Engineer: The target is a stress-response A/B barrel domain-containing protein from Bacteroidota.

Target sequence: MDTQTRREFISETGKATVMGGIGAFSSATWENQLAHKFIHHVYFWLKQPDSAADKQKLIAGLKKLASAKTIRMSHIGVPAATNRDVIDRSYAVSWLLVFDNAADQESYQNDPIHHQFIDDCSPLWQKVVVYDSVEPA

Starting nanobody, numbered sequentially: QVQLQESGGGLVQPGGSLRLSCAASGSIISSAAVGWYRQAPGKQREPVAISRSDGSLRYAEPVKGRFTISRDNAQNKVYLQMNSLKPEDTAVYYCWLYDRENYEASWGQGTQVTVSS

Predicted structure:
Amino acid sequence: MDTQTRREFISETGKATVMGGIGAFSSATWENQLAHKFIHHVYFWLKQPDSAADKQKLIAGLKKLASAKTIRMSHIGVPAATNRDVIDRSYAVSWLLVFDNAADQESYQNDPIHHQFIDDCSPLWQKVVVYDSVEPA
Amino acid sequence: QVQLQESGGGLVQPGGSLRLSCAASGSIISSAAVGWYRQAPGKQREPVAISRSDGSLRYAEPVKGRFTISRDNAQNKVYLQMNSLKPEDTAVYYCWLYDRENYEASWGQGTQVTVSS
């Protein structure tokens, strides 16, 4: 009972297909939901790093922004409680987006919801760093 | 680096008018979103009027019909015509430029507008 239930959820949730595929059999190869995607990953530094109010306003703005039409997957993050020399914990909020392609990311930047986010929240940050990535050729 | 310099603020009576000006350097405004924000004492900075490079405009509800944003791309300037001013318009007004190519928002130092009898 427990093992079958875990297997079924893991098979459907751990590697959910982009097409919502039929997990016909549990021995199927893993489907990578990120295959052939465009990843847009943004890190924000606040003008007032210790302001809980500003941080929450930025997070609320990102929650609204998450409904933009071309977003396939999103994650709003804060620095994890990890501490090694290679870990940069200096940002306040991270914003990970997955798009089907570069054109969809461009469409996102022109979405009225994105314009609203910039208008309402750009006063909150002093620095933004963006990493755009695609699969290697 | 983008630099923004506001001018045209001052003291004015209720019902009066002011025109704010913002000169930009280090970036061409024709490809940018530009606008005006304001901050009253003890409040967060808020958008007032925004002009996007595609010609679209956005105004905050309290100023709609009274304020007009315009741009002069040839002179690299942004303006805010403020008519029928009210005491609640009292704030420091900031010029804003968003350069999507460089992922940067830039701000001026602000100009004070005071509406009082």

Analyst: All structures and binding changes here are predicted by a model, not measured.

Engineer: Take the nanobody mutations R58I/Y98F. R58 in CDR2 forms salt bridges with the target's D119 and D120, and Y98 in CDR3 rests against its I118. Is this a stronger or weaker predicted binder?

Analyst: Far weaker, with no reliable binding pose. Isoleucine removes a charge and phenylalanine a hydroxyl, but their effects can't be separated.

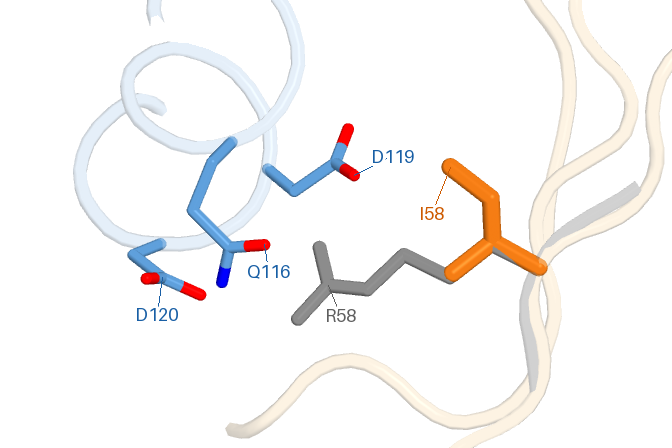
R58I overlaid on the starting pose near Q116, D119 and D120, with the old side chain gray, the new one orange and target residues blue. Only one of the repeated predictions is pictured each time, with dashes for its possible hydrogen bonds; the discussion ignores those that don't recur across predictions.

Engineer: In R52S/Y103S, CDR2's R52 lies against the target's H115 and pairs with D119, while CDR3's Y103 touches its V130. Is the change beneficial?

Analyst: It is predicted to be very detrimental, and the pose is uncertain. Two small serines probably leave too little surface against the target.

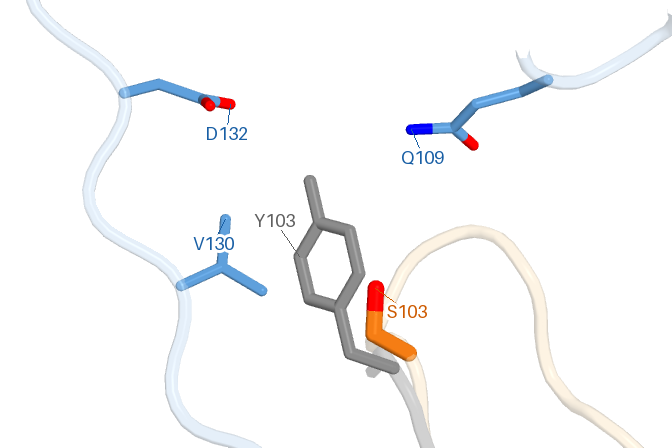
Y103S overlaid on the starting pose near the target's Q109, V130 and D132.

Engineer: Y98F/Y103H alters the rings touching the target's I118 and V130. Which way does predicted affinity move?

Analyst: Downward, without a dependable pose. Histidine's smaller, more polar ring may suit that nonpolar patch less well, though it isn't tested alone.

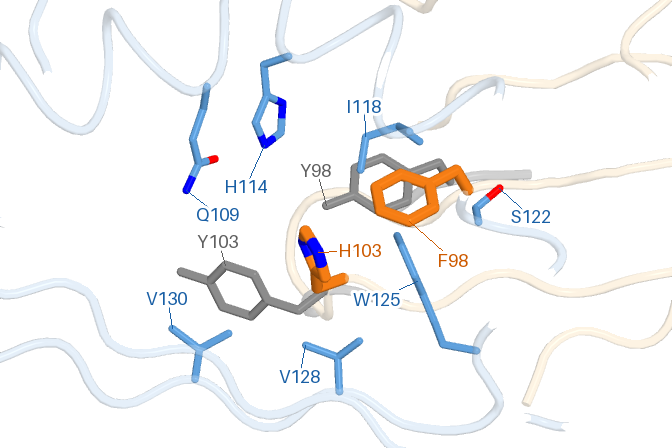
Y98F/Y103H near the target's Q109, H114, I118, S122, W125, V128 and V130.

Engineer: What about I50M/W96Y? I50 in CDR2 sits against the target's D119, and W96 in CDR3 contacts I118 and hydrogen-bonds to S122.

Analyst: That candidate is a much weaker predicted binder. The model can't place it with confidence, so no contacts explain the loss.

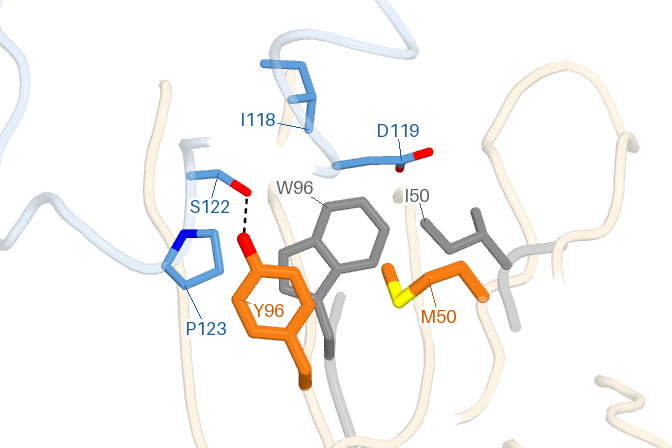
I50M/W96Y near the target's I118, D119, S122 and P123.

Engineer: I50H/R58I/Y98F changes two neighbors of the target's D119 and the ring on I118. Does it help?

Analyst: No, predicted binding suffers badly and the pose is unresolved. It resembles R58I/Y98F, so I50H offers no rescue here.

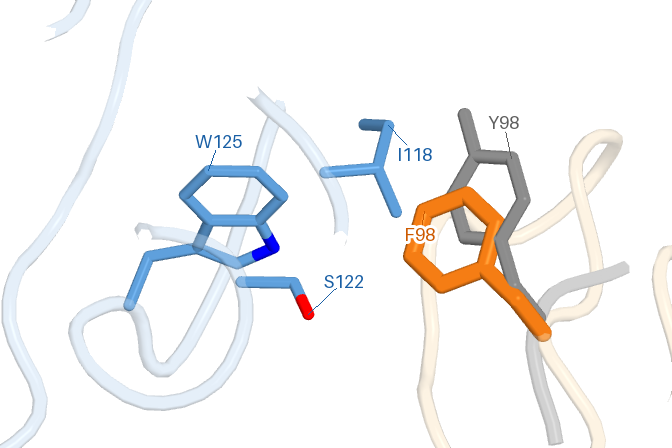
Y98F near the target's I118, S122 and W125.

Engineer: R58K alone replaces the arginine bridging the target's D119 and D120. Where does affinity go?

Analyst: It stays about level in the prediction, so the baseline stands. Lysine keeps the D119 salt bridge and trades D120 for a hydrogen bond to Q116, apparently an even exchange.

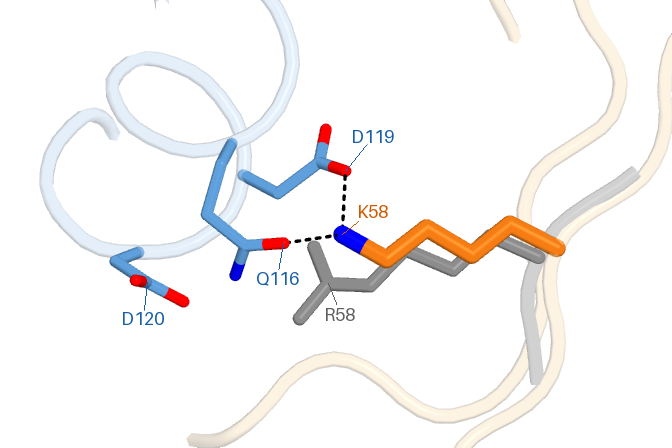
R58K near the target's Q116, D119 and D120.

Engineer: In R52D/R100G, R52 pairs with the target's D119, and CDR3's R100 pairs with E106 and hydrogen-bonds to N110. Stronger or weaker?

Analyst: Far weaker by prediction, with no settled pose. Aspartate could repel D119, and glycine has no side chain to take over from R100.

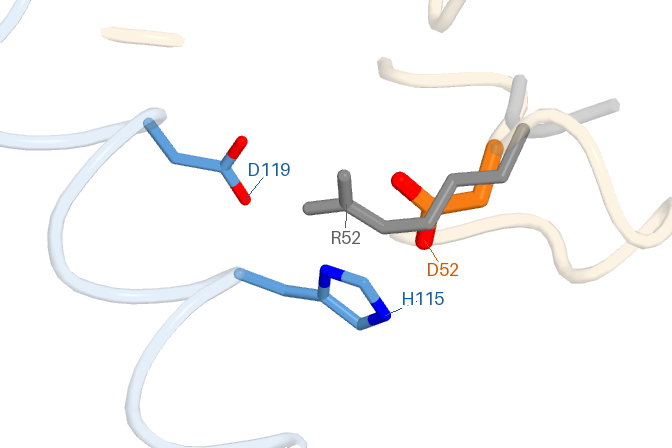
R52D overlaid on the starting pose near the target's H115 and D119.

Engineer: Is I50Y/R100N beneficial? It changes the contact with the target's D119 and the links to E106 and N110.

Analyst: It is predicted to do major harm, leaving the pose in doubt. Tyrosine may crowd D119, while short, neutral asparagine cannot form a salt bridge.

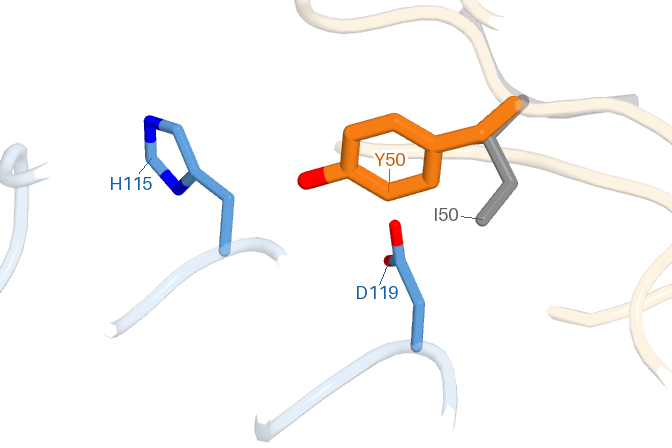
I50Y overlaid on the starting pose near the target's H115 and D119.

Engineer: Consider I50H/S56T/A105Q. I50 touches the target's D119, CDR2's S56 has no lasting contact, and CDR3's A105 only grazes S122. Which way does affinity move?

Analyst: Sharply downward in the prediction. With three mutations and no trustworthy pose, the cause is unclear.

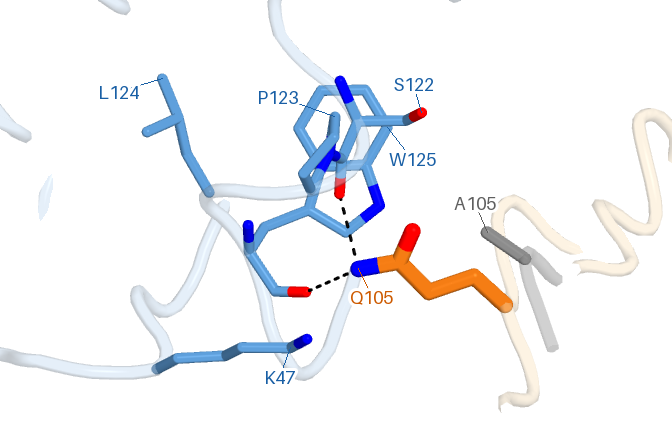
A105Q near the target's K47, S122, P123, L124 and W125.

Engineer: R52K/Y103G replaces the partner of the target's H115 and D119, and the ring on V130. How does it compare?

Analyst: It is a much weaker predicted binder, lacking a credible pose. Lysine preserves the charge, so losing the ring is a plausible cause, though lysine's different shape could matter too.

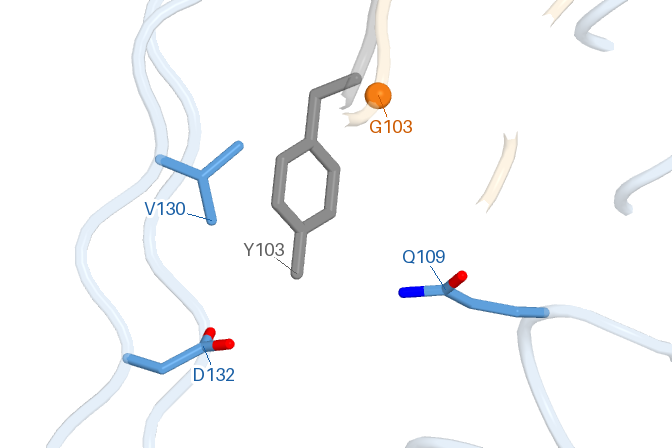
Y103G overlaid on the starting pose near the target's Q109, V130 and D132.

Engineer: I50K/R52Y changes two residues touching the target's D119, the second also lying against H115. Is that an advantage?

Analyst: No, the predicted loss is large and no clear pose emerges. Moving the positive charge and adding a bulky ring may fit poorly against this helix.

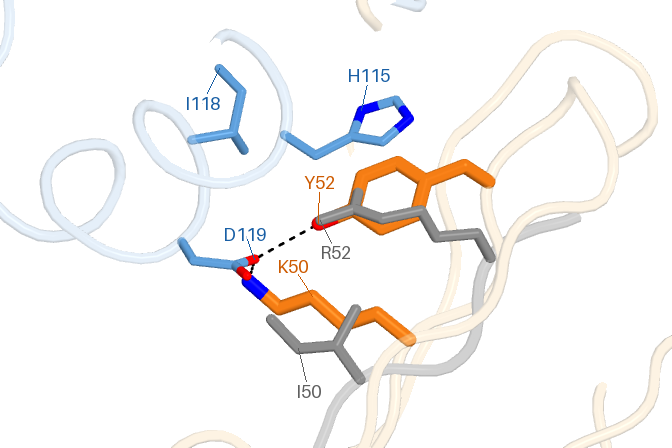
I50K/R52Y near the target's H115, I118 and D119.

Engineer: Now R52H/W96Y/A105Q. R52 meets the target's H115 and D119, W96 meets I118 and S122, and A105 brushes S122. Where does affinity go?

Analyst: Upward in the prediction, making this the new baseline. H52 hydrogen-bonds to H115 and D119, and Y96 keeps the S122 bond but leaves I118. Q105 hydrogen-bonds to the backbone of S122 and W125 and rests against S122 and P123. The nanobody's D54 and S56 also gain bonds to H115, while its Q44 loses one to K57 and its R45 no longer sits near the like-charged K47.

The added hydrogen bonds may outweigh the lost salt bridge. W96Y and A105Q each appeared in poorer candidates, so the credit belongs to the combination.

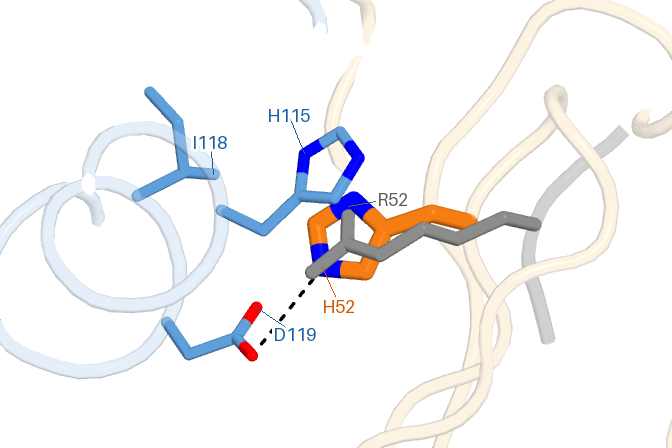
R52H near the target's H115, I118 and D119.

Engineer: On that baseline, take D54E/R100P/Y103F. D54 in CDR2 bonds to the target's H115, and R100 to N110. Y103 lies against W125, V128 and V130, with a backbone bond to W125. Stronger or weaker?

Analyst: A weaker predicted binder. E54 and F103 preserve their contacts, but P100 makes no steady one. The missing N110 bond or proline's constraint on the loop is a likely cost.

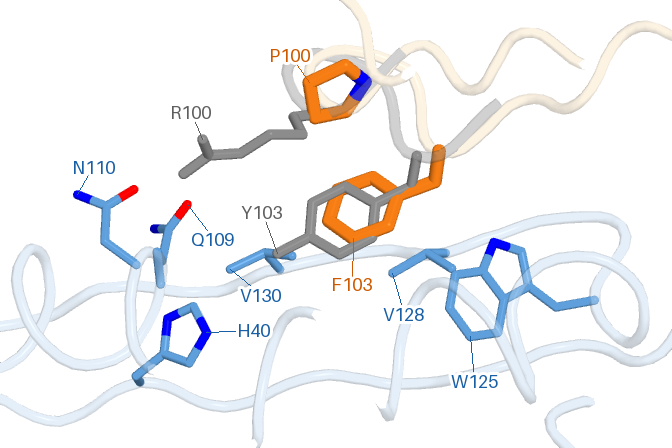
R100P/Y103F near the target's H40, Q109, N110, W125, V128 and V130.

Engineer: In I50H/D99N, I50 touches the target's D119, and CDR3's D99 has no consistent contact. Is it beneficial?

Analyst: Yes, by prediction, and both mutations carry forward. H50 still sits against D119, N99 stays clear of the target, and R58 packs less against D119. These contacts don't explain the gain. Removing a negative charge might help against this acidic surface, but neither mutation is isolated.

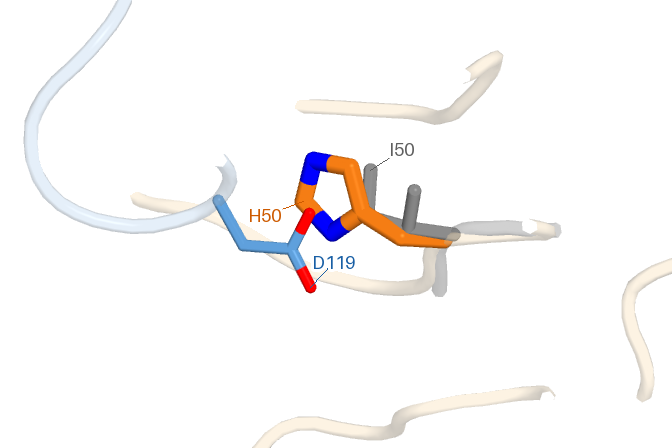
I50H beside the target's D119.

Engineer: What about S56N/R100L? S56 hydrogen-bonds to the target's H115, and R100 now pairs with E106 and bonds to Q109 and N110.

Analyst: Predicted affinity goes down. N56 touches H115 without the bond, and L100 finds no stable partner. Y98 gains a bond to the target's W125 as Y103 loses its packing there. Leucine cannot replace arginine's polar links, which probably contributes.

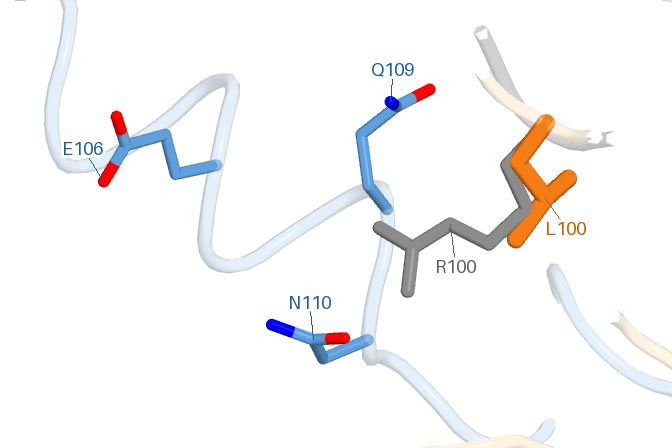
R100L near the target's E106, Q109 and N110.

Engineer: Take R58I alone. R58 now lies along the target's H115 and Q116 and forms a salt bridge with D119. Stronger or weaker?

Analyst: A stronger predicted binder, and it becomes the baseline. I58 keeps the H115 and Q116 contacts, and the framework's Y37 settles against D119. The gain comes despite losing the salt bridge, S56's bond to H115 and Y103's packing on W125. A compact side chain seems to suffice now, perhaps because H50 and H52 already meet D119.

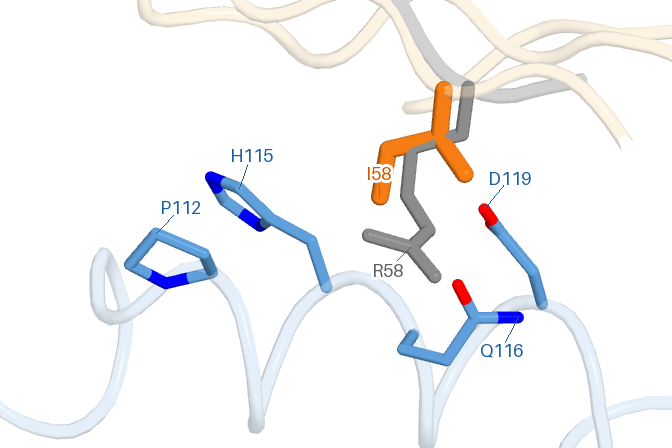
R58I near the target's P112, H115, Q116 and D119.

Engineer: In I28T/Y98F, CDR1's I28 makes no regular contact, while Y98 lies against the target's I118, S122 and W125. Does it help?

Analyst: Yes, it is predicted to be beneficial, and both are kept. F98 retains all three contacts, and T28 stays off the target. Y103 leaves V130 but gains packing on I118, a hydrogen bond to H114 and a backbone bond to W125. Dropping the hydroxyl may let the neighboring ring settle differently, though I28T could contribute.

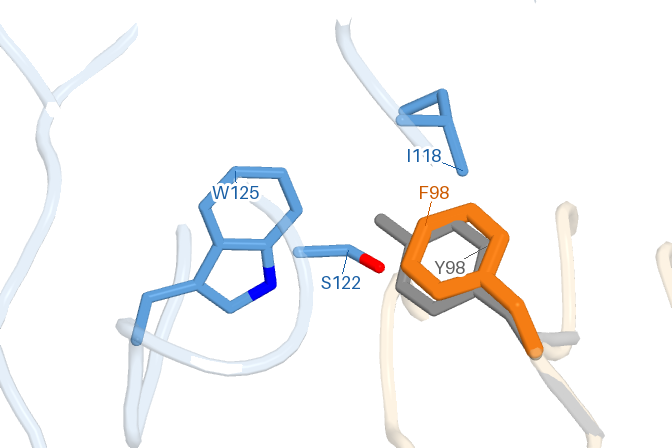
Y98F near the target's I118, S122 and W125.

Engineer: Which design is best overall?

Analyst: That last candidate, carrying I28T/I50H/R52H/R58I/W96Y/Y98F/D99N/A105Q. It has a confidently modelled interface and is predicted to bind far better than the starting nanobody.

Final sequence: QVQLQESGGGLVQPGGSLRLSCAASGSTISSAAVGWYRQAPGKQREPVAHSHSDGSLIYAEPVKGRFTISRDNAQNKVYLQMNSLKPEDTAVYYCYLFNRENYEQSWGQGTQVTVSS

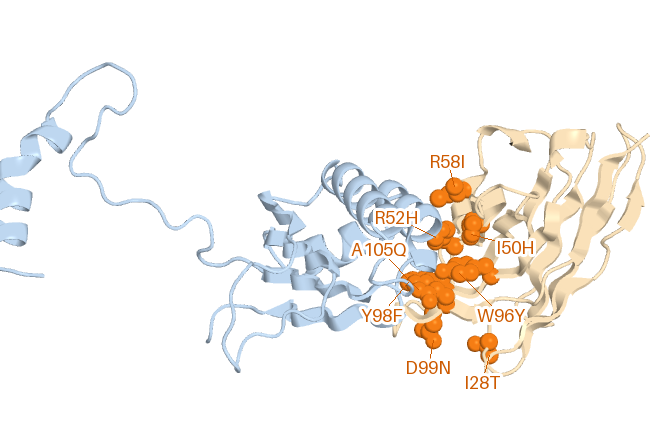
The final complex, with the target pale blue, the nanobody pale orange and side chains that differ from the start as orange spheres.

Engineer: What does this target want from a binder?

Analyst: The predictions favor a close fit along its H114 to W125 stretch. In CDR2, that means histidines at 50 and 52 against D119, hydrogen bonds from H52 and D54 to H115, and a compact, nonpolar I58 against H115 and Q116. In CDR3, they favor aromatic rings at 98 and 103 over the target's I118 and W125, hydrogen bonds from Y96 and Q105 around S122, and arginine at 100 reaching N110. Framework residues Y37 and W107 cover the target's P123.

They argue against replacing R100, shrinking Y103 or putting an acid at 52, although those changes always come with others. Context matters too: R58I and Y98F do poorly together on the starting nanobody, yet both belong to the best predicted design once the surrounding residues have changed.